Interviewer: The target is a bacterial DUF1353 domain-containing protein: MIKLYAPDSYVAASAAVRCQVVNGCGPGGWKVDLIPDTMWGLSVAPACDIHDWMYATGQTIADKDEADRTFLNNVLRLIDGADGWFNQLWLVKKLRRLRAREYYEAVHLFGGPAFWAGKNPDTHLIAACEASARA

The starting minibinder is: QIHNAIKLYRQYLKESKEKLKTAGPEERKAILDKLRSRREKSDEIVKNPDAYFEANKPRVREIEVQ

Predicted structure:
């Protein structure tokens, strides 16, 4: 059993509500062979699901930052806690941790459009979010 | 969503690398300082991922997943 961080709203939501929020979305995201939801056979989908939820329900730049930080932490927990001798090889964990950092930097720097989708923020708020991510 | 962010991040790295080929000393320093700052922040998280949550008491809590 692996423990991940999630907001109370995600925990309280029914499976049907979670599926609606998580599935409302990325065209071919984590279903395509090139989808970054796996790392050499290890699924990070649980971390992605929580991140999608936090993006969908967030309202502020601080909410996005918390979502991105939580995402990296959850991916690292999935990597470190994965069962099996292959998943526990030092080099495999090192490479997966490097990929996790890449994913974090990517969503932190360029996740703004996904975060603001459907929320109708003004252009200045979007620009402030991107500037804050890069600072 | 994450897929698109990854593509943009990799393009950002490629563009930074191209800028470094022709950058003067000030521009080169600014590019490298920014990349180093991002790396140092993420390195702290990778070293001890749980320390942030214990210190900052965020609005998330632990759950079990399959």
């Amino acid at each position: 059993m692996i423990k991940l961080y999630a907001p109370d709203s995600y925990v309280a939501a029914s499976a049907a509500v979670r599926c609606q929020v998580v599935n409302g979305c990325g065209p071919g995201g984590w279903k395509v062979d090139l989808i970054p939801d796996t790392m050499w056979g290890l699924s990070v989908a649980p971390a992605c699901d929580i991140h999608d939820w936090m993006y969908a329900t967030g309202q502020t730049i601080a909410d996005k930052d918390e979502a991105d930080r939580t995402f990296l932490n959850n991916v690292l927990r999935l990597i470190d806690g994965a069962d099996g001798w292959f998943n526990q090889l030092w080099l495999v964990k090192k490479l997966r941790r490097l990929r996790a950092r890449e994913y974090y930097e990517a969503v932190h720097l360029f996740g703004g459009p996904a975060f603001w989708a459907g929320k109708n923020p003004d252009t200045h708020l979007i620009a402030a979010c991107e500037a804050s991510a890069r600072a | 969503q994450i897929h698109n962010a990854i593509k943009l991040y990799r393009q950002y790295l490629k563009e930074s690398k191209e800028k470094l080929k022709t950058a003067g000393p000030e521009e080169r320093k600014a590019i490298l300082d920014k990349l180093r700052s991002r790396r140092e922040k993420s390195d702290e998280i990778v070293k001890n991922p749980d320390a942030y949550f214990e210190a900052n008491k965020p609005r998330v809590r632990e759950i079990e997943v399959q």

All structures and changes in binding here are computed, not measured.

The first step changes the binder from I to V at position 45 and V to I at position 65. What happens?

Designer: Computed binding holds level, so the start remains the running best. In the second helix, valine keeps isoleucine's contacts with target R69, L72 and Y104. On the binder's strand, residue 65 still lies against target I2 and L4 and adds P46.

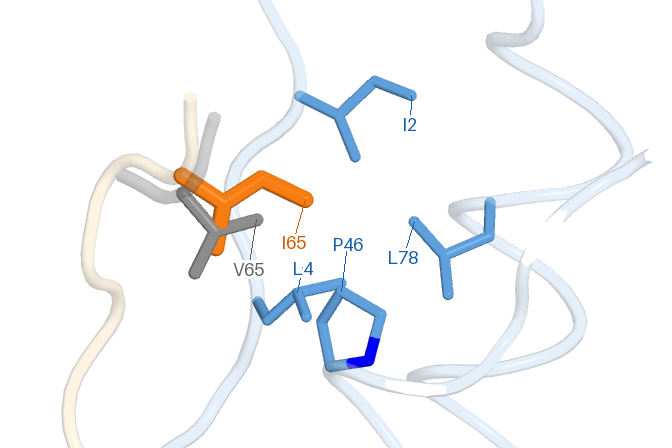
V to I at position 65 beside target I2, L4 and P46, with the old side chain gray, the new one orange and target residues blue. The close-ups each come from a single predicted structure, whose polar contacts are dashed; the text follows the consensus of the predictions, so the two can differ.

Interviewer: What about R to Q at position 39?

Designer: The substitution is computed to be neutral. Glutamine removes a positive charge near target R101 but gives up most contact with it, so the effects may cancel.

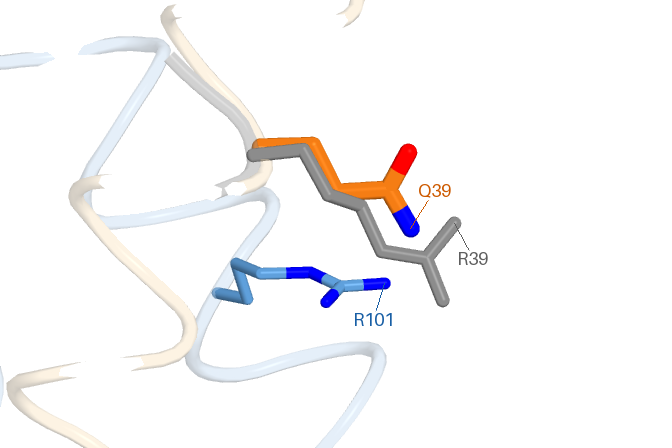
R to Q at position 39, with target R101.

Interviewer: And V to R at position 65?

Designer: Predicted binding hardly moves. Arginine loses the backbone hydrogen bond to target I2 and the packing against I2 and L4, and approaches positively charged target R18. The contacts don't explain why this is tolerated.

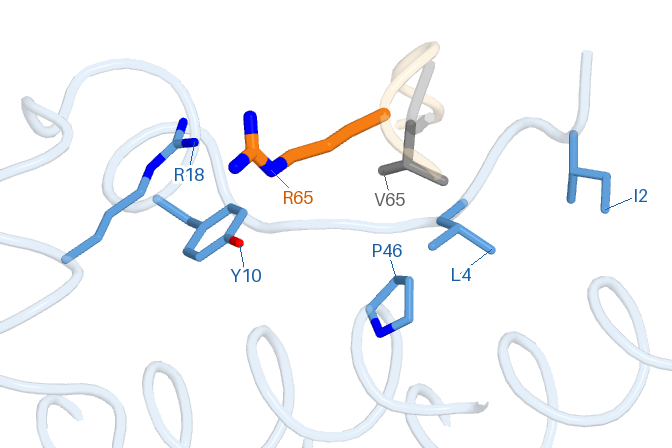
V to R at position 65, with target I2, L4 and R18.

Interviewer: How does L to G at position 8 fare?

Designer: There is no predicted gain or loss. This first-helix leucine rests against target F110, which glycine only grazes, suggesting that the contact is dispensable.

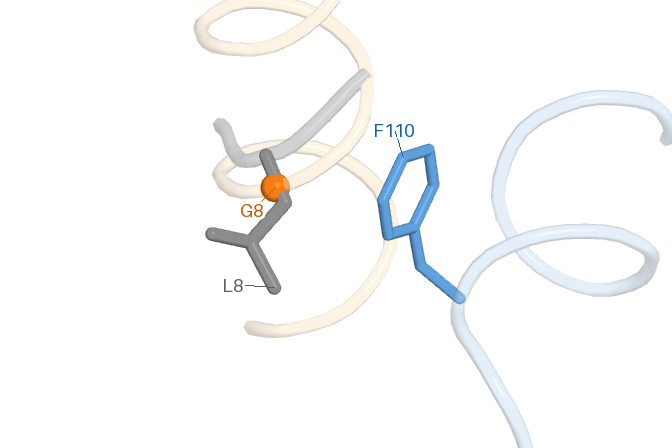
L to G at position 8, with target F110.

Interviewer: Next door, Y to M at position 9?

Designer: Computed binding stays about the same. Methionine loses target E102 but still covers E105, A106, L109 and F110. A long nonpolar side chain can apparently stand in for the ring.

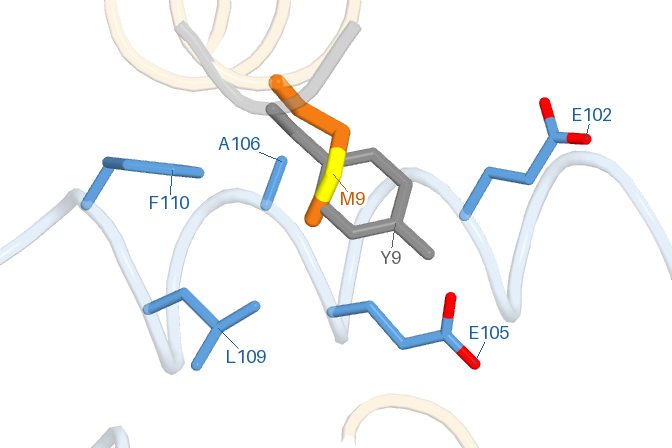
Y to M at position 9, with target E102, E105, A106, L109 and F110.

Interviewer: What of K to R at position 34 together with E to D at position 62?

Designer: The pair is predicted to be neutral, and the start is still the running best. Position 34 has little target contact either way. At 62, the shorter acid preserves the salt bridge to target R77 and the packing against K3 and Y5.

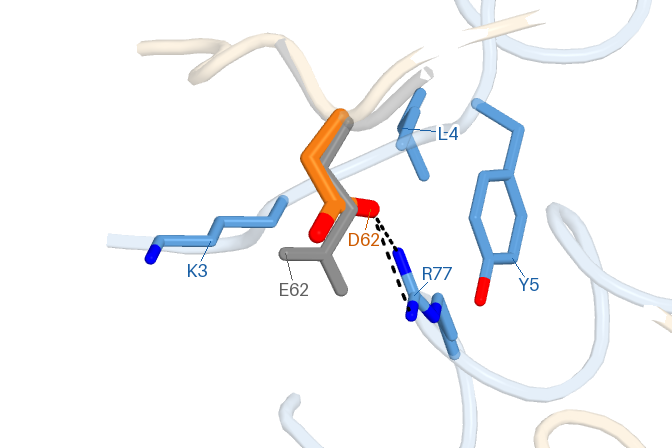
E to D at position 62, with target K3, Y5 and R77.

Interviewer: What does V to F at position 60 do?

Designer: It is predicted to stabilize the complex and enters the running best. On the strand, phenylalanine keeps valine's contacts with target Y5, A6, P7 and M54 and extends to E66, probably filling the site more fully. Binder Y52 also gains a hydrogen bond to target E66.

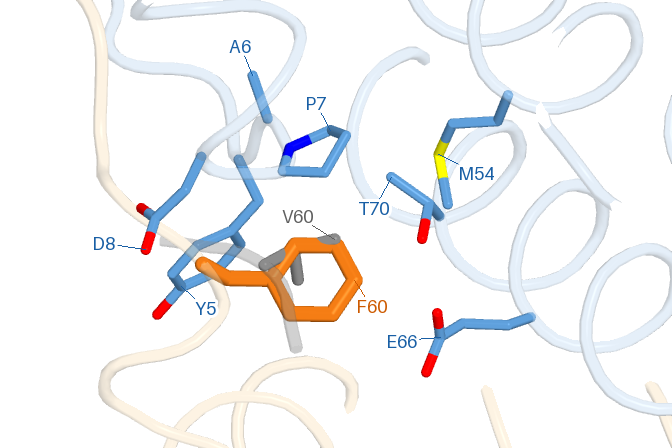
V to F at position 60, with target Y5, P7, M54 and E66.

Interviewer: On that background, R to I at position 38?

Designer: Computed binding goes up, and the substitution is kept. By now, this second-helix arginine touches only target L109, whereas isoleucine meets both L109 and E105. Target E105 also gains a hydrogen bond from binder Y9 and a salt bridge from binder R39, so the compact side chain may help its neighbors settle.

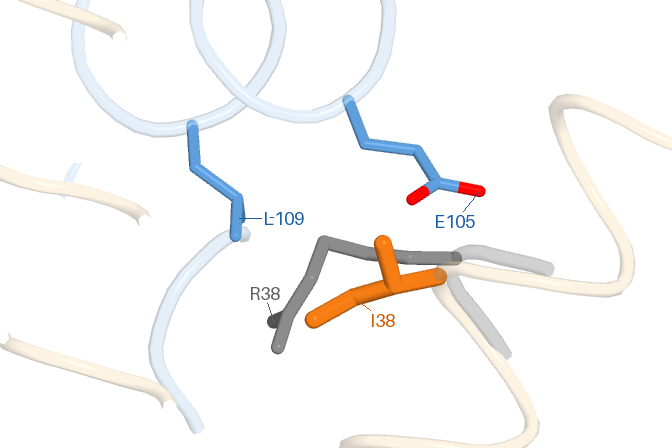
R to I at position 38, with target E105 and L109.

Interviewer: And E to M at position 64?

Designer: Predicted binding is essentially unchanged. Either side chain lies against target M1 and K3, so the charge seems unnecessary.

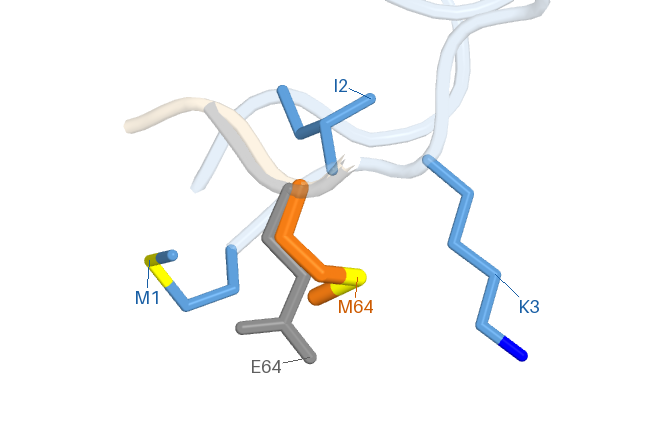
E to M at position 64, with target M1 and K3.

Interviewer: What about E to R at position 54?

Designer: This step is computed to be neutral. The third-helix glutamate only brushes target Y5 and arginine finds no lasting partner, which may be why reversing the charge matters little.

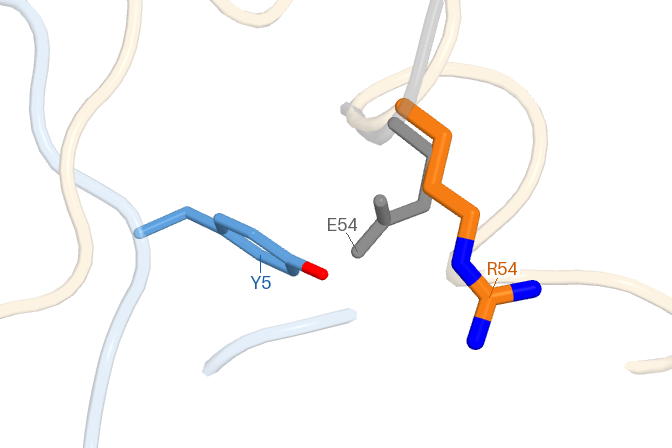
E to R at position 54, with target Y5.

Interviewer: At the binder's tip, Q to I at position 1?

Designer: That is a predicted loss, so glutamine stays. Isoleucine keeps contact with target A114 and adds Y55, but its side chain cannot hydrogen-bond to target D52 as glutamine does, a plausible cause.

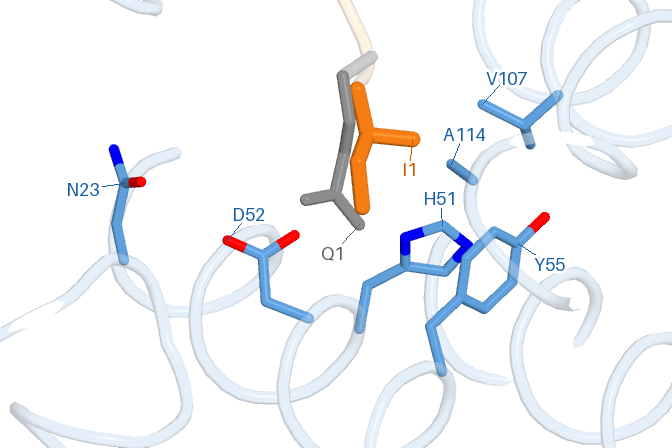
Q to I at position 1, with target D52, Y55 and A114.

Interviewer: How about F to V at position 53?

Designer: Computed binding goes down, and valine is dropped. From the third helix, phenylalanine spans target Y5, R69, T70 and N73. Valine retains only Y5 and is probably too short to engage the rest.

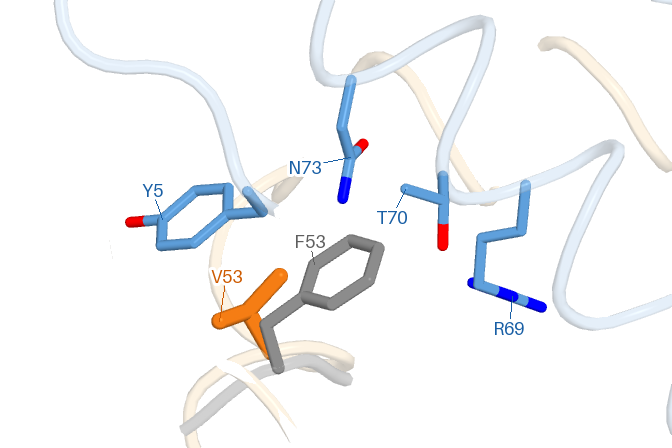
F to V at position 53, with target Y5, R69, T70 and N73.

Interviewer: And K to I at position 41 with P to K at position 58?

Designer: Predicted binding is level, so neither is kept. Isoleucine removes a positive charge near target R69 and adds target H108 to the existing Y104 contact. Loop position 58 only skims target D8 with either residue.

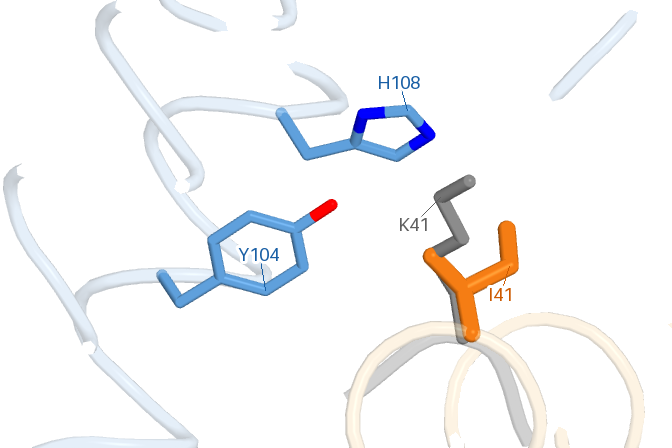
K to I at position 41, with target Y104 and H108.

Interviewer: What comes of F to N at position 53?

Designer: It is computed to be favorable and joins the running best. Asparagine lets go of target R69, keeps Y5, and hydrogen-bonds to T70 and N73. These polar residues seem to prefer an amide partner to a ring, and a ring to valine, which misses them.

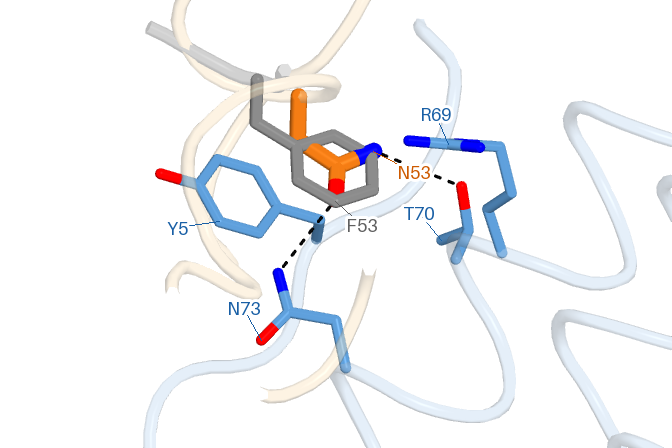
F to N at position 53, with target Y5, R69, T70 and N73.

Interviewer: What about A to L at position 5 plus I to V at position 6?

Designer: Together they give a predicted gain, and both carry forward. Both positions leave target A106. Leucine stays on target V107 and F110, while valine keeps Y103 and adds E102. Binder Y12 also picks up target L109. The first helix may sit more snugly, but neither substitution can be credited alone.

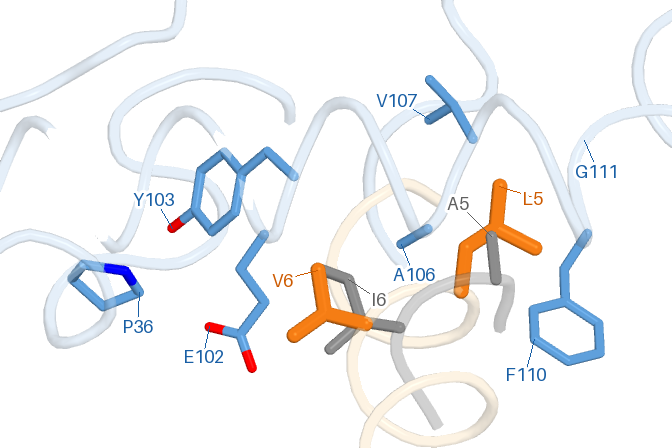
A to L at position 5 and I to V at position 6, with target E102, Y103, V107 and F110.

Interviewer: And Y to R at position 9?

Designer: It is predicted to destabilize the complex greatly, so tyrosine stays. Arginine forms salt bridges with target E102 and E105 but loses L109, and binder I45 parts from target Y104. The charge pairs apparently cannot compensate for a poorer fit on this partly nonpolar patch.

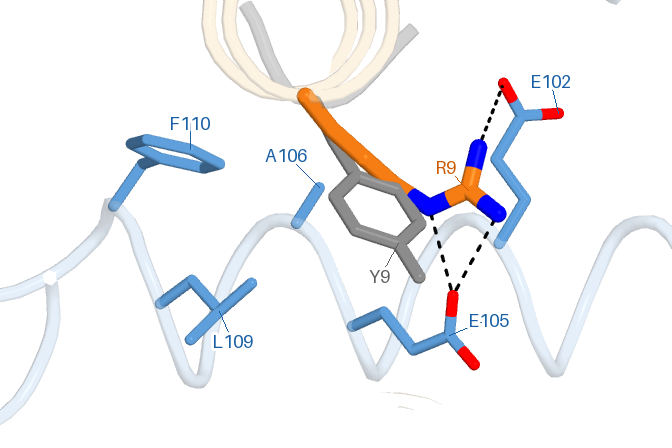
Y to R at position 9, with target E102, E105 and L109.

Interviewer: What about Y to A at position 9?

Designer: Computed binding goes down sharply, leaving the running best unchanged. Alanine reaches only target A106 and F110, abandoning E102, E105 and L109. Since methionine is tolerated on the earlier background, nonpolar bulk that reaches target L109 seems important.

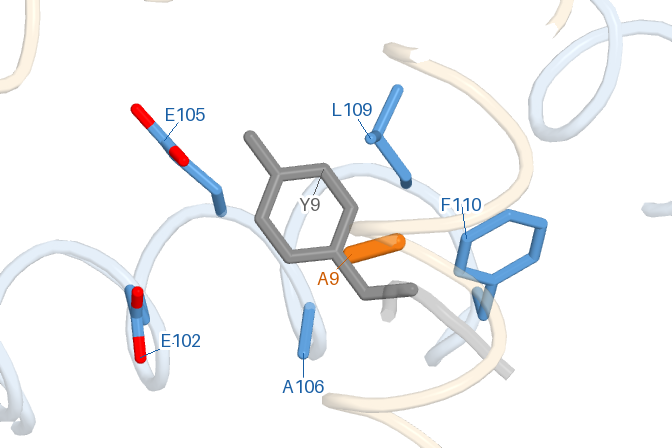
Y to A at position 9, with target E105, A106, L109 and F110.

Interviewer: And D to L at position 50?

Designer: That brings a large predicted loss and is not kept. The third-helix aspartate hydrogen-bonds to target N73 and forms a salt bridge with R77. Leucine can do neither and hardly reaches target Y5 or R77, which likely explains the drop.

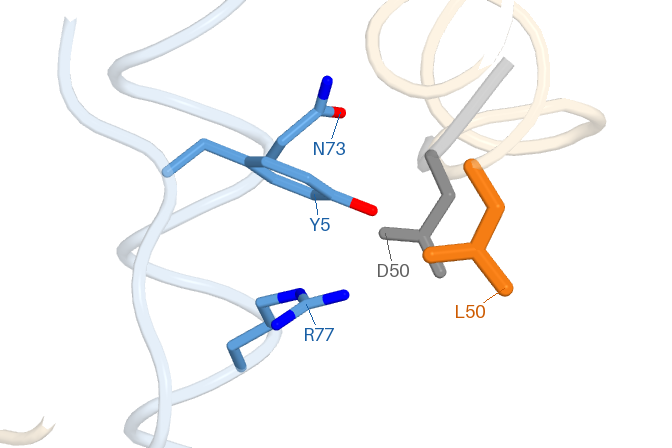
D to L at position 50, with target Y5, N73 and R77.

Interviewer: Which design is best overall?

Designer: The one carrying L5, V6, I38, N53 and F60, whose computed binding is far above the start's: QIHNLVKLYRQYLKESKEKLKTAGPEERKAILDKLRSIREKSDEIVKNPDAYNEANKPRFREIEVQ

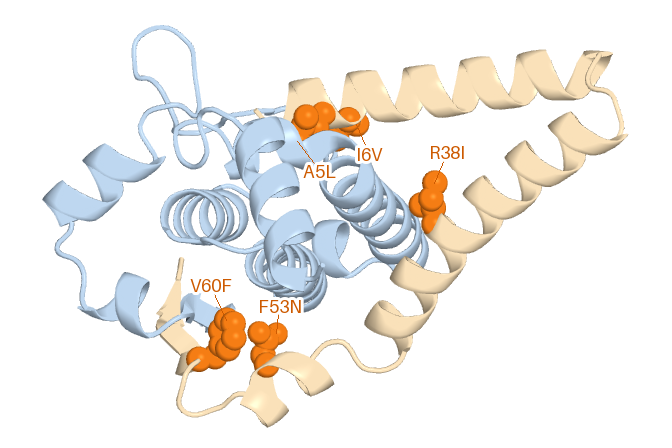
The final complex, with the target pale blue, the binder pale orange and side chains that differ from the start as orange spheres.

Interviewer: So what does this target want from a binder?

Designer: The predictions favor nonpolar coverage of the target helix from Y103 to F110. That means tyrosine, or possibly methionine, at binder position 9, isoleucine at 38, and leucine at 5 paired with valine at 6. Around target T70, N73 and R77, they favor polar partners: aspartate at 50 and asparagine at 53. On the binder strand, which pairs with the target's backbone, they favor phenylalanine at 60, while 62, 64 and 65 tolerate the substitutions tried.

They argue against arginine or alanine at 9, valine at 53, and trading the hydrogen-bonding side chains at 1 and 50 for nonpolar ones.